# Designing a minibinder against a PepSY domain-containing protein

The target is a PepSY domain-containing protein from Bacillaceae.

Target sequence: MNSCNHIEKDTISKRAKETAVEFMKEKENINFVPKDVEYTNAVGGGTVWVEGYDKEEPSQKYSVTVNYEDDKYTVGGVGSGDEVKTDQE

Starting binder: NSEVILRLRLILEDKKGNLYISDVKFERDGDYIIARATTRNIKTGEPGPNLTIKEEVEKVTEKQIILAFIEMIKMFRSFGLKLLKILIAQ

Predicted complex (target, then binder):
Amino acid sequence: MNSCNHIEKDTISKRAKETAVEFMKEKENINFVPKDVEYTNAVGGGTVWVEGYDKEEPSQKYSVTVNYEDDKYTVGGVGSGDEVKTDQE
Amino acid sequence: NSEVILRLRLILEDKKGNLYISDVKFERDGDYIIARATTRNIKTGEPGPNLTIKEEVEKVTEKQIILAFIEMIKMFRSFGLKLLKILIAQ
Repeated sequence: MNSCNHIEKDTISKRAKETAVEFMKEKENINFVPKDVEYTNAVGGGTVWVEGYDKEEPSQKYSVTVNYEDDKYTVGGVGSGDEVKTDQE
Repeated sequence: NSEVILRLRLILEDKKGNLYISDVKFERDGDYIIARATTRNIKTGEPGPNLTIKEEVEKVTEKQIILAFIEMIKMFRSFGLKLLKILIAQ
């Protein structure tokens, strides 16, 4: 049913960004600023990556995986990186 | 507890032509794939971006590993680093 046309992509983008912002604040206590939504068809549809950064520390970047199957938007994972230093053991 | 699935070494290049090595480890930890990259400048040893990707999966499959790897490459690009080579560490 849902094909990736311009209107649908705008809706998916908006809802994915909202989902990512809510998740990052509620679960990670990060004020996430979304910048881009990357769609992937490499392994099928239903997943986007919301890329952005921490408002409080913009060098701290995140990629939030949002699944939107069955019109439900859920976070499946988070990627993080810091240009200077990101993860510690 | 976690188990190591795959180790890779990447050669990355910034816009000025500086080369970086990134040592990448993929692990399974319960219902998650975790990919970690530790990056440094080849010449100076100075730290580059270090990345962590944690994705919830029903099953660890080749498809899920490829997705996590693609996400990692896109994140490196957001730091101005493009992938030049993949070297298999094991």

All structures and binding changes here come from a computational model, and none is measured.

## The helix and the paired strand

Q: In the starting binder, our template, strand residue T52 pairs with target S80 through the backbone. On the helix, K63 touches target V43, and M75 lies against target Y62, S63, G79 and S80. Which way does T52I/K63D/M75K move predicted binding?

A: Sharply downward, and the model cannot place the binder reliably. Burying a charge at position 75 may be costly, though the three mutations are not separated.

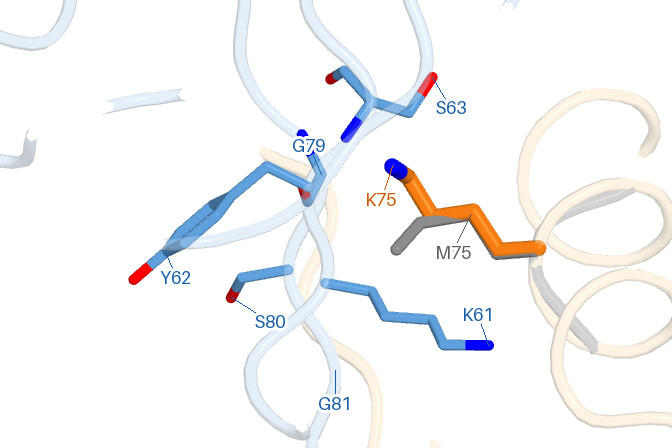
M75K overlaid on the template's pose, with the old side chain gray, the new one orange, and target residues including S63 and G79 blue. Only one of the repeated predictions is pictured each time, with dashes for its possible hydrogen bonds; the text follows the consensus of the predictions, so the two can differ.

Q: Binder loop residue N50 grazes the target around D82, E56 pairs with target G76, and E71 touches target W49 and hydrogen-bonds to S63. Would N50L/E56Q/E71S strengthen modelled binding?

A: No, it is predicted to weaken. L50 gains a backbone bond to target D82, and Q56 stays paired. S71 bonds to target W49 but is probably too short to keep the packing there and on S63.

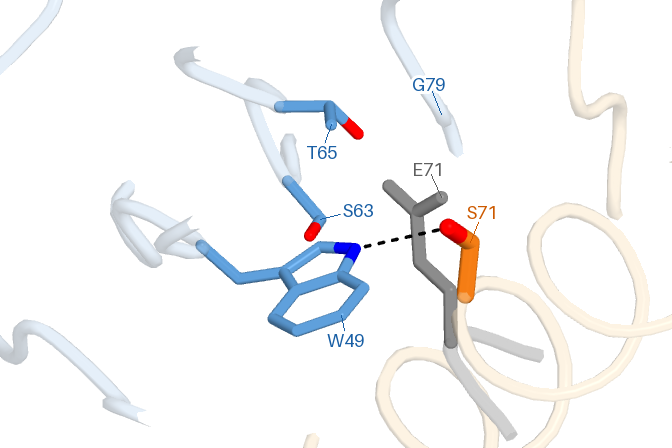
E71S beside target W49, S63 and T65.

Q: Binder G48 skims target D82 to V84, I53 rests on target G79, and F79 covers target K61 and G81 to E83. Does G48F/I53Y/F79Q improve computed affinity?

A: No, computed affinity drops steeply, with no dependable pose. Crowding at 48 or 53 and loss of the ring at 79 are all plausible causes.

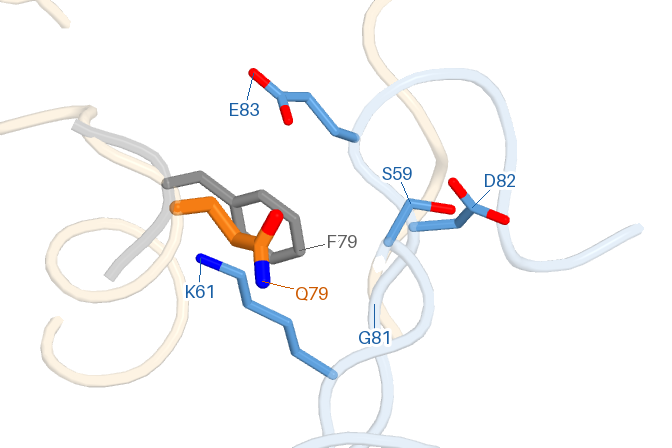
F79Q overlaid on the template's pose, near target K61, G81 and D82.

Q: Binder E56 holds target G76 by its backbone, while helix residue E62 has no lasting contact. What is E56F/E62L expected to do?

A: It leaves predicted binding about unchanged. F56 settles against target F23, G76 and G77, but binder E55 loses its bonds to target T65 and G77, perhaps cancelling the gain.

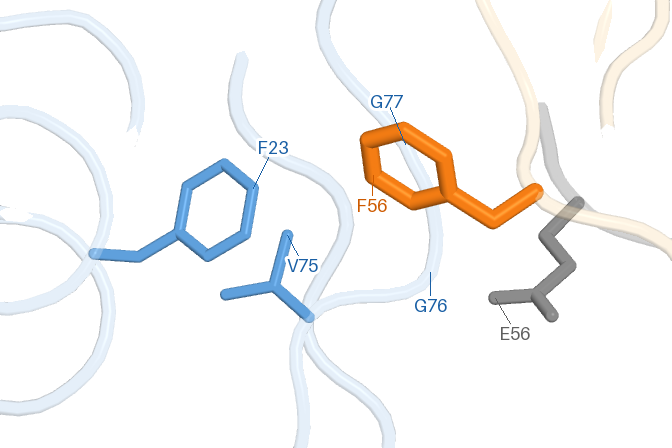
E56F beside target F23, G76 and G77.

Q: Binder T52 pairs with target S80, E55 bonds to target T65 and G77, and M75 covers the patch around target G79. Where does T52I/E55Y/M75N take predicted binding?

A: Far downward, leaving no trustworthy pose. Short, polar asparagine is probably a poor substitute for methionine, although the strand mutations may contribute.

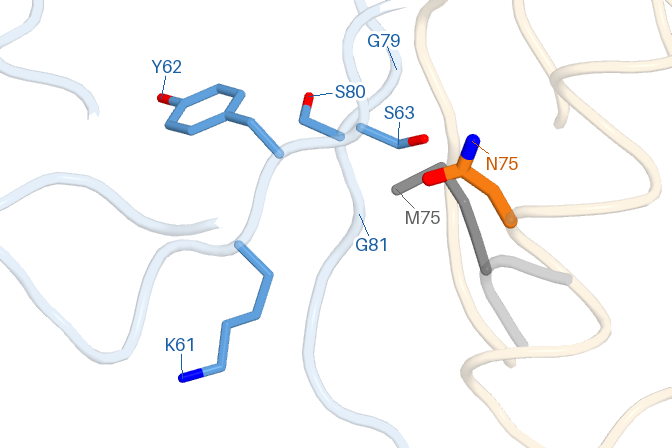
M75N among target Y62, S63, G79 and S80.

Q: Suppose binder T52 stays, and only those same contacts at 55 and 75 are disturbed. Would E55T/M75N strengthen modelled binding?

A: No, it is predicted to weaken greatly, again without a reliable pose. Such a loss therefore does not require T52I, and suspicion grows around position 75.

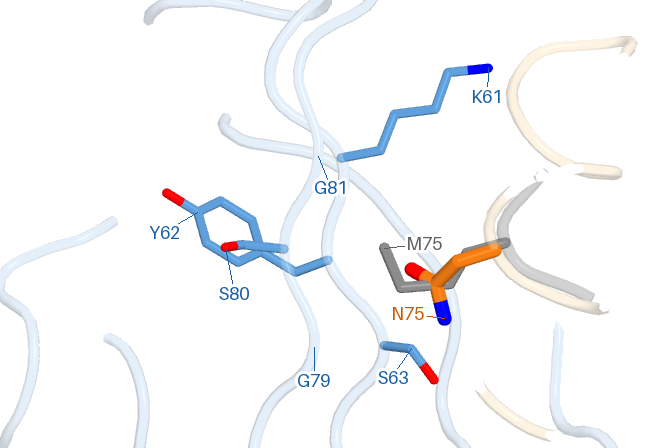
M75N overlaid on the template's pose, near target S63, G79 and S80.

Q: Binder K54 pairs with target V78, I70 leans on target W49, and E71 meets target W49 and S63. Does K54R/I70L/E71Q improve computed affinity?

A: Yes, computed affinity improves greatly, and this becomes the template. R54 and L70 keep the old contacts, while Q71 adds hydrogen bonds to target T65 and the S63 backbone. An amide can donate hydrogen bonds as well as accept them, and carries no charge to bury. That makes Q71 the likeliest contributor, though it is not tested alone.

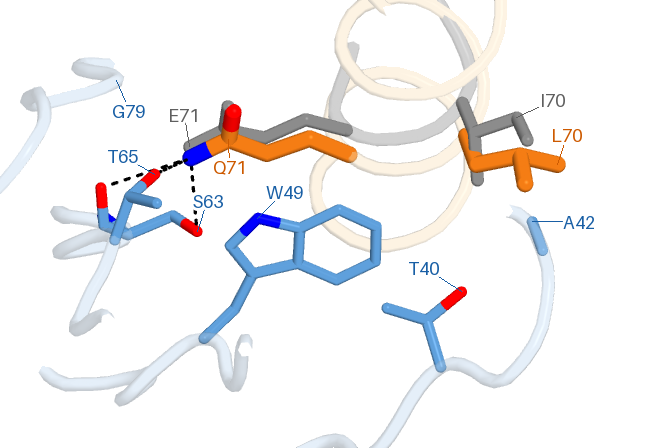
E71Q and I70L beside target W49, S63 and T65.

## The strand edge and the surface around target W49

Q: Binder E55 contacts target T65 and G77, L67 touches target V43 and W49, and K74 forms a salt bridge with target E38. What is E55M/L67A/K74E expected to do?

A: Predicted binding stays about the same. M55 and A67 hardly reach the target, and E74 sits near the like charges of target E38 and E51. The contacts do not explain this tolerance.

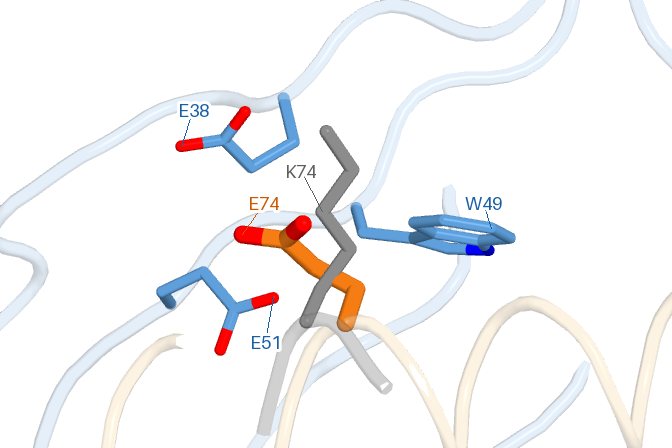
K74E beside target E38, W49 and E51.

Q: Binder R54 and E56 pair with target V78 and G76, flanking E55 and its bond to target T65. Which way does R54K/E55R/E56F move predicted binding?

A: Neither way appreciably. R55 gives up the bond, while F56 gains packing around target F23. The backbone pairing survives and may matter more than these side chains.

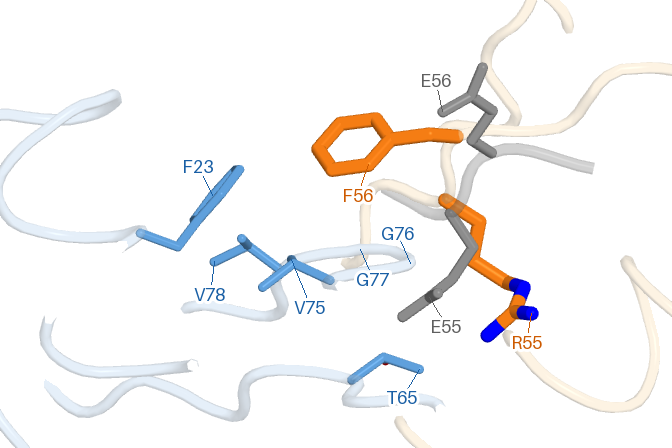
E55R and E56F near target F23, T65 and G76.

Q: Consider again binder E55 on target T65 and E56 on target G76. Would E55Y/E56P strengthen modelled binding?

A: No, it is predicted to become much weaker. Both new residues only brush the target, and the backbone bond to G76 disappears. Proline lacks an amide hydrogen and restricts the backbone, so it probably disrupts the pairing. Y55 may add to the cost.

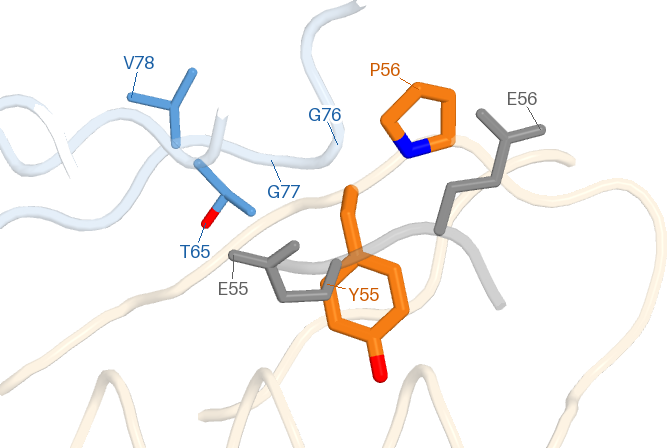
E55Y and E56P near target T65, G76 and G77.

Q: Binder E56 pairs with target G76, and L70 rests on target W49. Does E56F/L70I improve computed affinity?

A: Yes, computed affinity improves, and this variant becomes the template. Both positions keep the same contacts, so the cause is unclear. Earlier steps containing E56F were neutral, suggesting that isoleucine's fit on target W49, or the combination, matters.

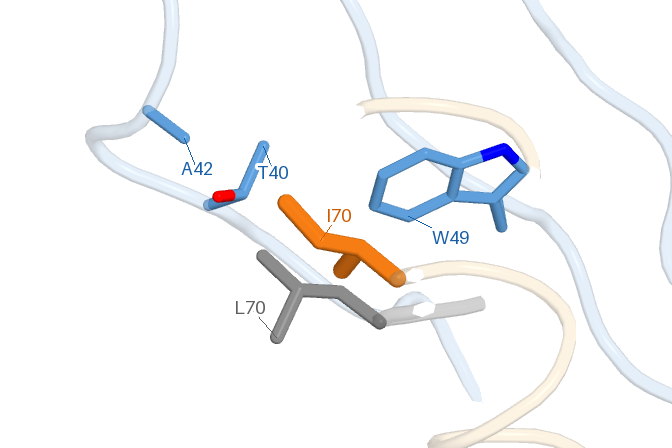
L70I beside target T40, A42 and W49.

Q: Binder loop residue K16 grazes target Q88, E55 bonds to target T65 and G77, and Q71 bonds to target S63 and T65. What is K16N/E55Y/Q71E expected to do?

A: It severely impairs predicted binding. N16 makes no stable contact, and Y55 bonds to target W49 and T65. E71 gains a bond to target G79 but loses the one to the S63 backbone. Restoring the charge is plausibly costly, though tyrosine may share the blame.

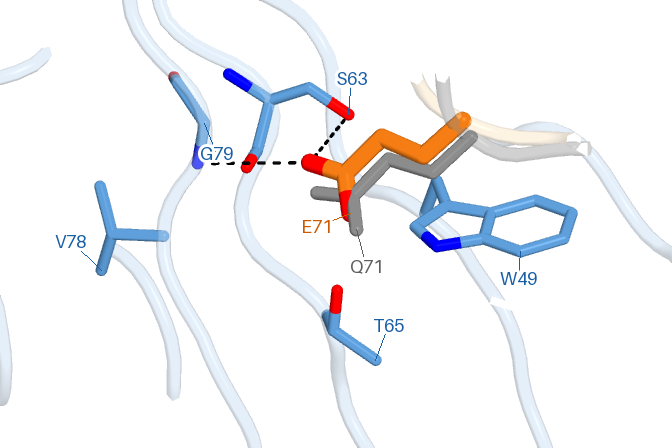
Q71E among target W49, S63, T65 and G79.

Q: Binder E55 lies on target T65 and G77, and M75 on target S63, G79 and S80. Where does E55Y/M75Q take predicted binding?

A: Steeply downward. Y55 again bonds to target W49 and T65, but Q75 loses target S80, and binder S78 and F79 release target K61. Glutamine is close to methionine in length, so polarity may be the trouble. However, Y55 also appears only in large losses.

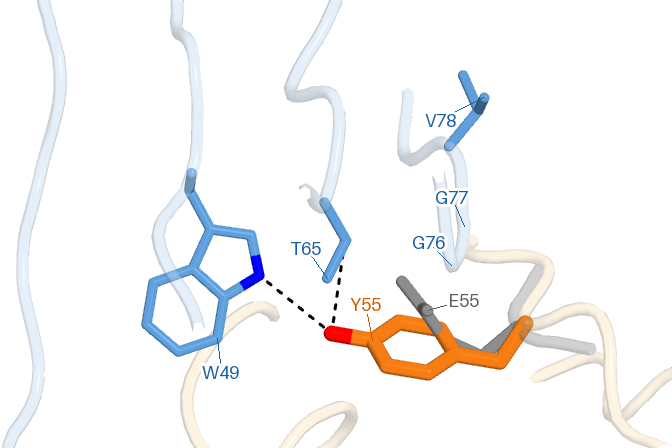
E55Y beside target W49, T65 and G77.

## The helix face across the target sheet

Q: Binder L67 touches target V43 and W49, while K74 bridges to target E38 and bonds to the Y39 backbone. Would L67E/K74I strengthen modelled binding?

A: No, it is predicted to weaken. E67 adds a bond to target T47, while I74 keeps packing but loses the polar links. Since a variant with K74E was tolerated, the lost salt bridge is an incomplete explanation. Placing a charge against target V43 and W49 may also hurt.

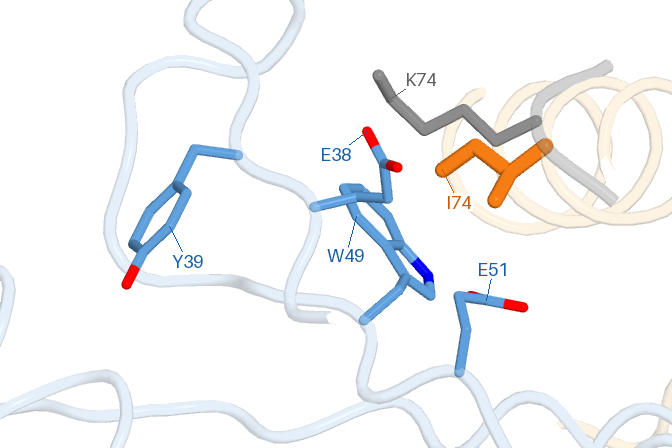
K74I near target E38, Y39 and W49.

Q: Binder T52 pairs with target S80, I70 touches target W49, and F79 covers target K61 and G81 to E83. Does T52Q/I70F/F79Y improve computed affinity?

A: No, computed affinity drops. Q52 stays paired, F70 reaches target A42, and Y79 trades some packing for bonds to the target backbone at G81 and D82. Binder E55 loses its hydrogen bonds, so the larger side chains may shift the fit.

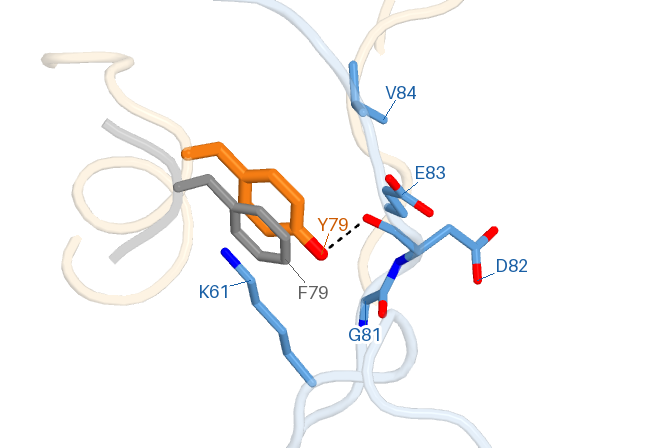
F79Y beside target K61, G81 and D82.

Q: Binder R54 pairs with target V78, E55 bonds to target T65 and G77, and Q71 bonds to target S63 and T65. What is R54T/E55M/Q71W expected to do?

A: It impairs predicted binding. T54 stays paired, and M55 makes little contact. W71 spreads widely over the sheet but loses the bonds to target T65 and the S63 backbone. Extra packing apparently does not replace that polar fit.

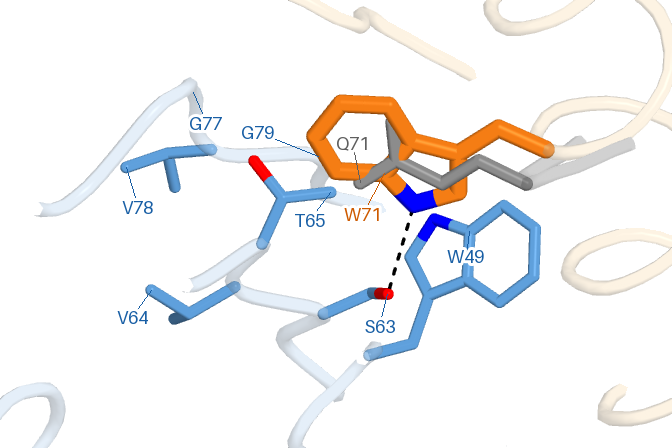
Q71W among target W49, S63, T65 and V78.

Q: Binder I53 rests on target G79, F56 pairs with target G76, and Q71 spans target W49, S63 and T65. Which way does I53L/F56W/Q71S move predicted binding?

A: Far downward. L53 keeps its contact and W56 gains packing around target F23, but S71 bonds only to target W49. Serine again seems too short for this site.

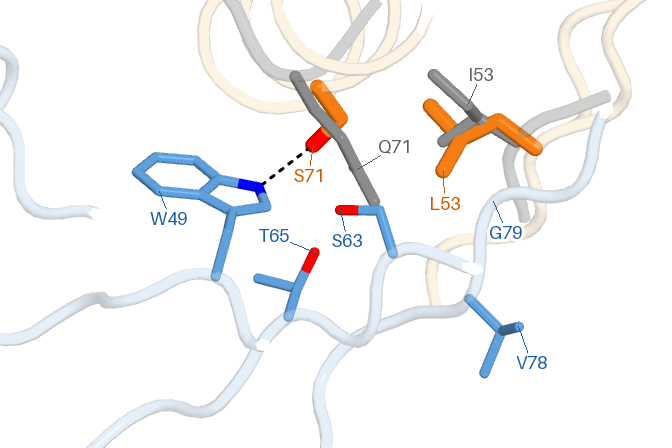
Q71S and I53L near target W49, S63 and G79.

Q: Binder T52 pairs with target S80, Q71 bonds to target S63 and T65, and K74 engages target E38, Y39 and W49. Would T52I/Q71E/K74T strengthen modelled binding?

A: No, it is predicted to weaken greatly. I52 stays paired, E71 loses the target S63 backbone bond, and T74 loses the salt bridge along with target Y39 and W49. Both returns to glutamate accompany large losses, which supports a preference for the amide.

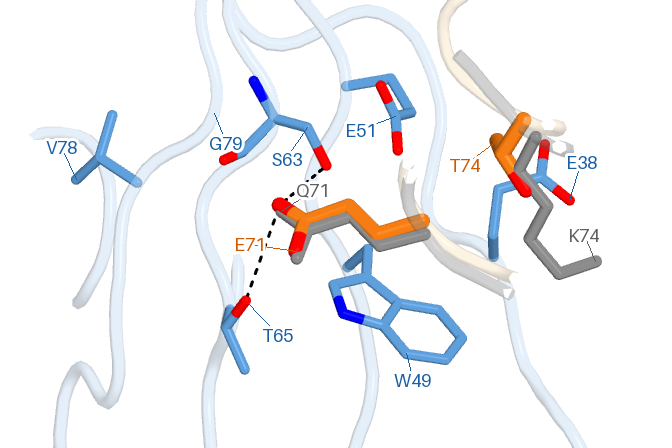
Q71E and K74T near target E38, W49 and S63.

## What this target wants

The best design by prediction carries K54R/E56F/E71Q, with position 70 back at isoleucine. It has a confidently modelled interface and far better predicted binding than the start.

Final sequence: NSEVILRLRLILEDKKGNLYISDVKFERDGDYIIARATTRNIKTGEPGPNLTIREFVEKVTEKQIILAFIQMIKMFRSFGLKLLKILIAQ

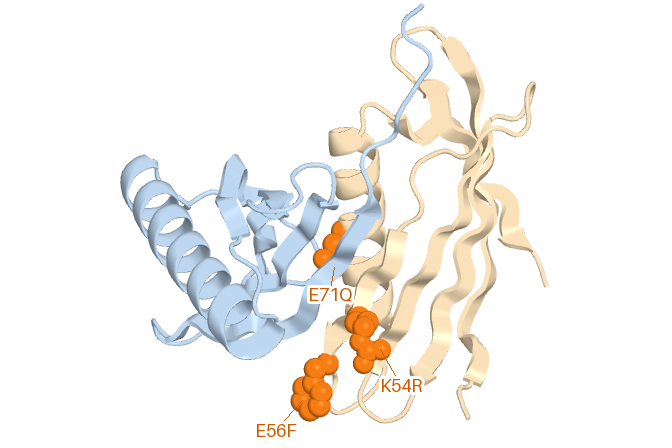
The final complex, with the target pale blue, the binder pale orange, and side chains that differ from the start as orange spheres.

The predictions favor a binder strand whose positions 52, 54 and 56 pair with the backbone of target S80, V78 and G76. Various side chains preserve this pairing, and the best design uses threonine, arginine and phenylalanine. Position 55 can lose its polar contacts in some combinations, but variants with tyrosine there, or proline at 56, fare poorly.

On the binder helix, the predictions favor neutral glutamine at 71 to bond with target S63 and T65, and nonpolar methionine at 75 over target G79. Around them, L67 and I70 cover target W49, and F79 lies against target K61 and G81. Binder K74 complements target E38, although that salt bridge appears dispensable.

The changes to avoid are polar residues at 75 and charged, tiny or bulky ones at 71, with weaker evidence against a charge at 67 or added polarity at 79. Every step combines mutations, so each of these preferences remains an inference.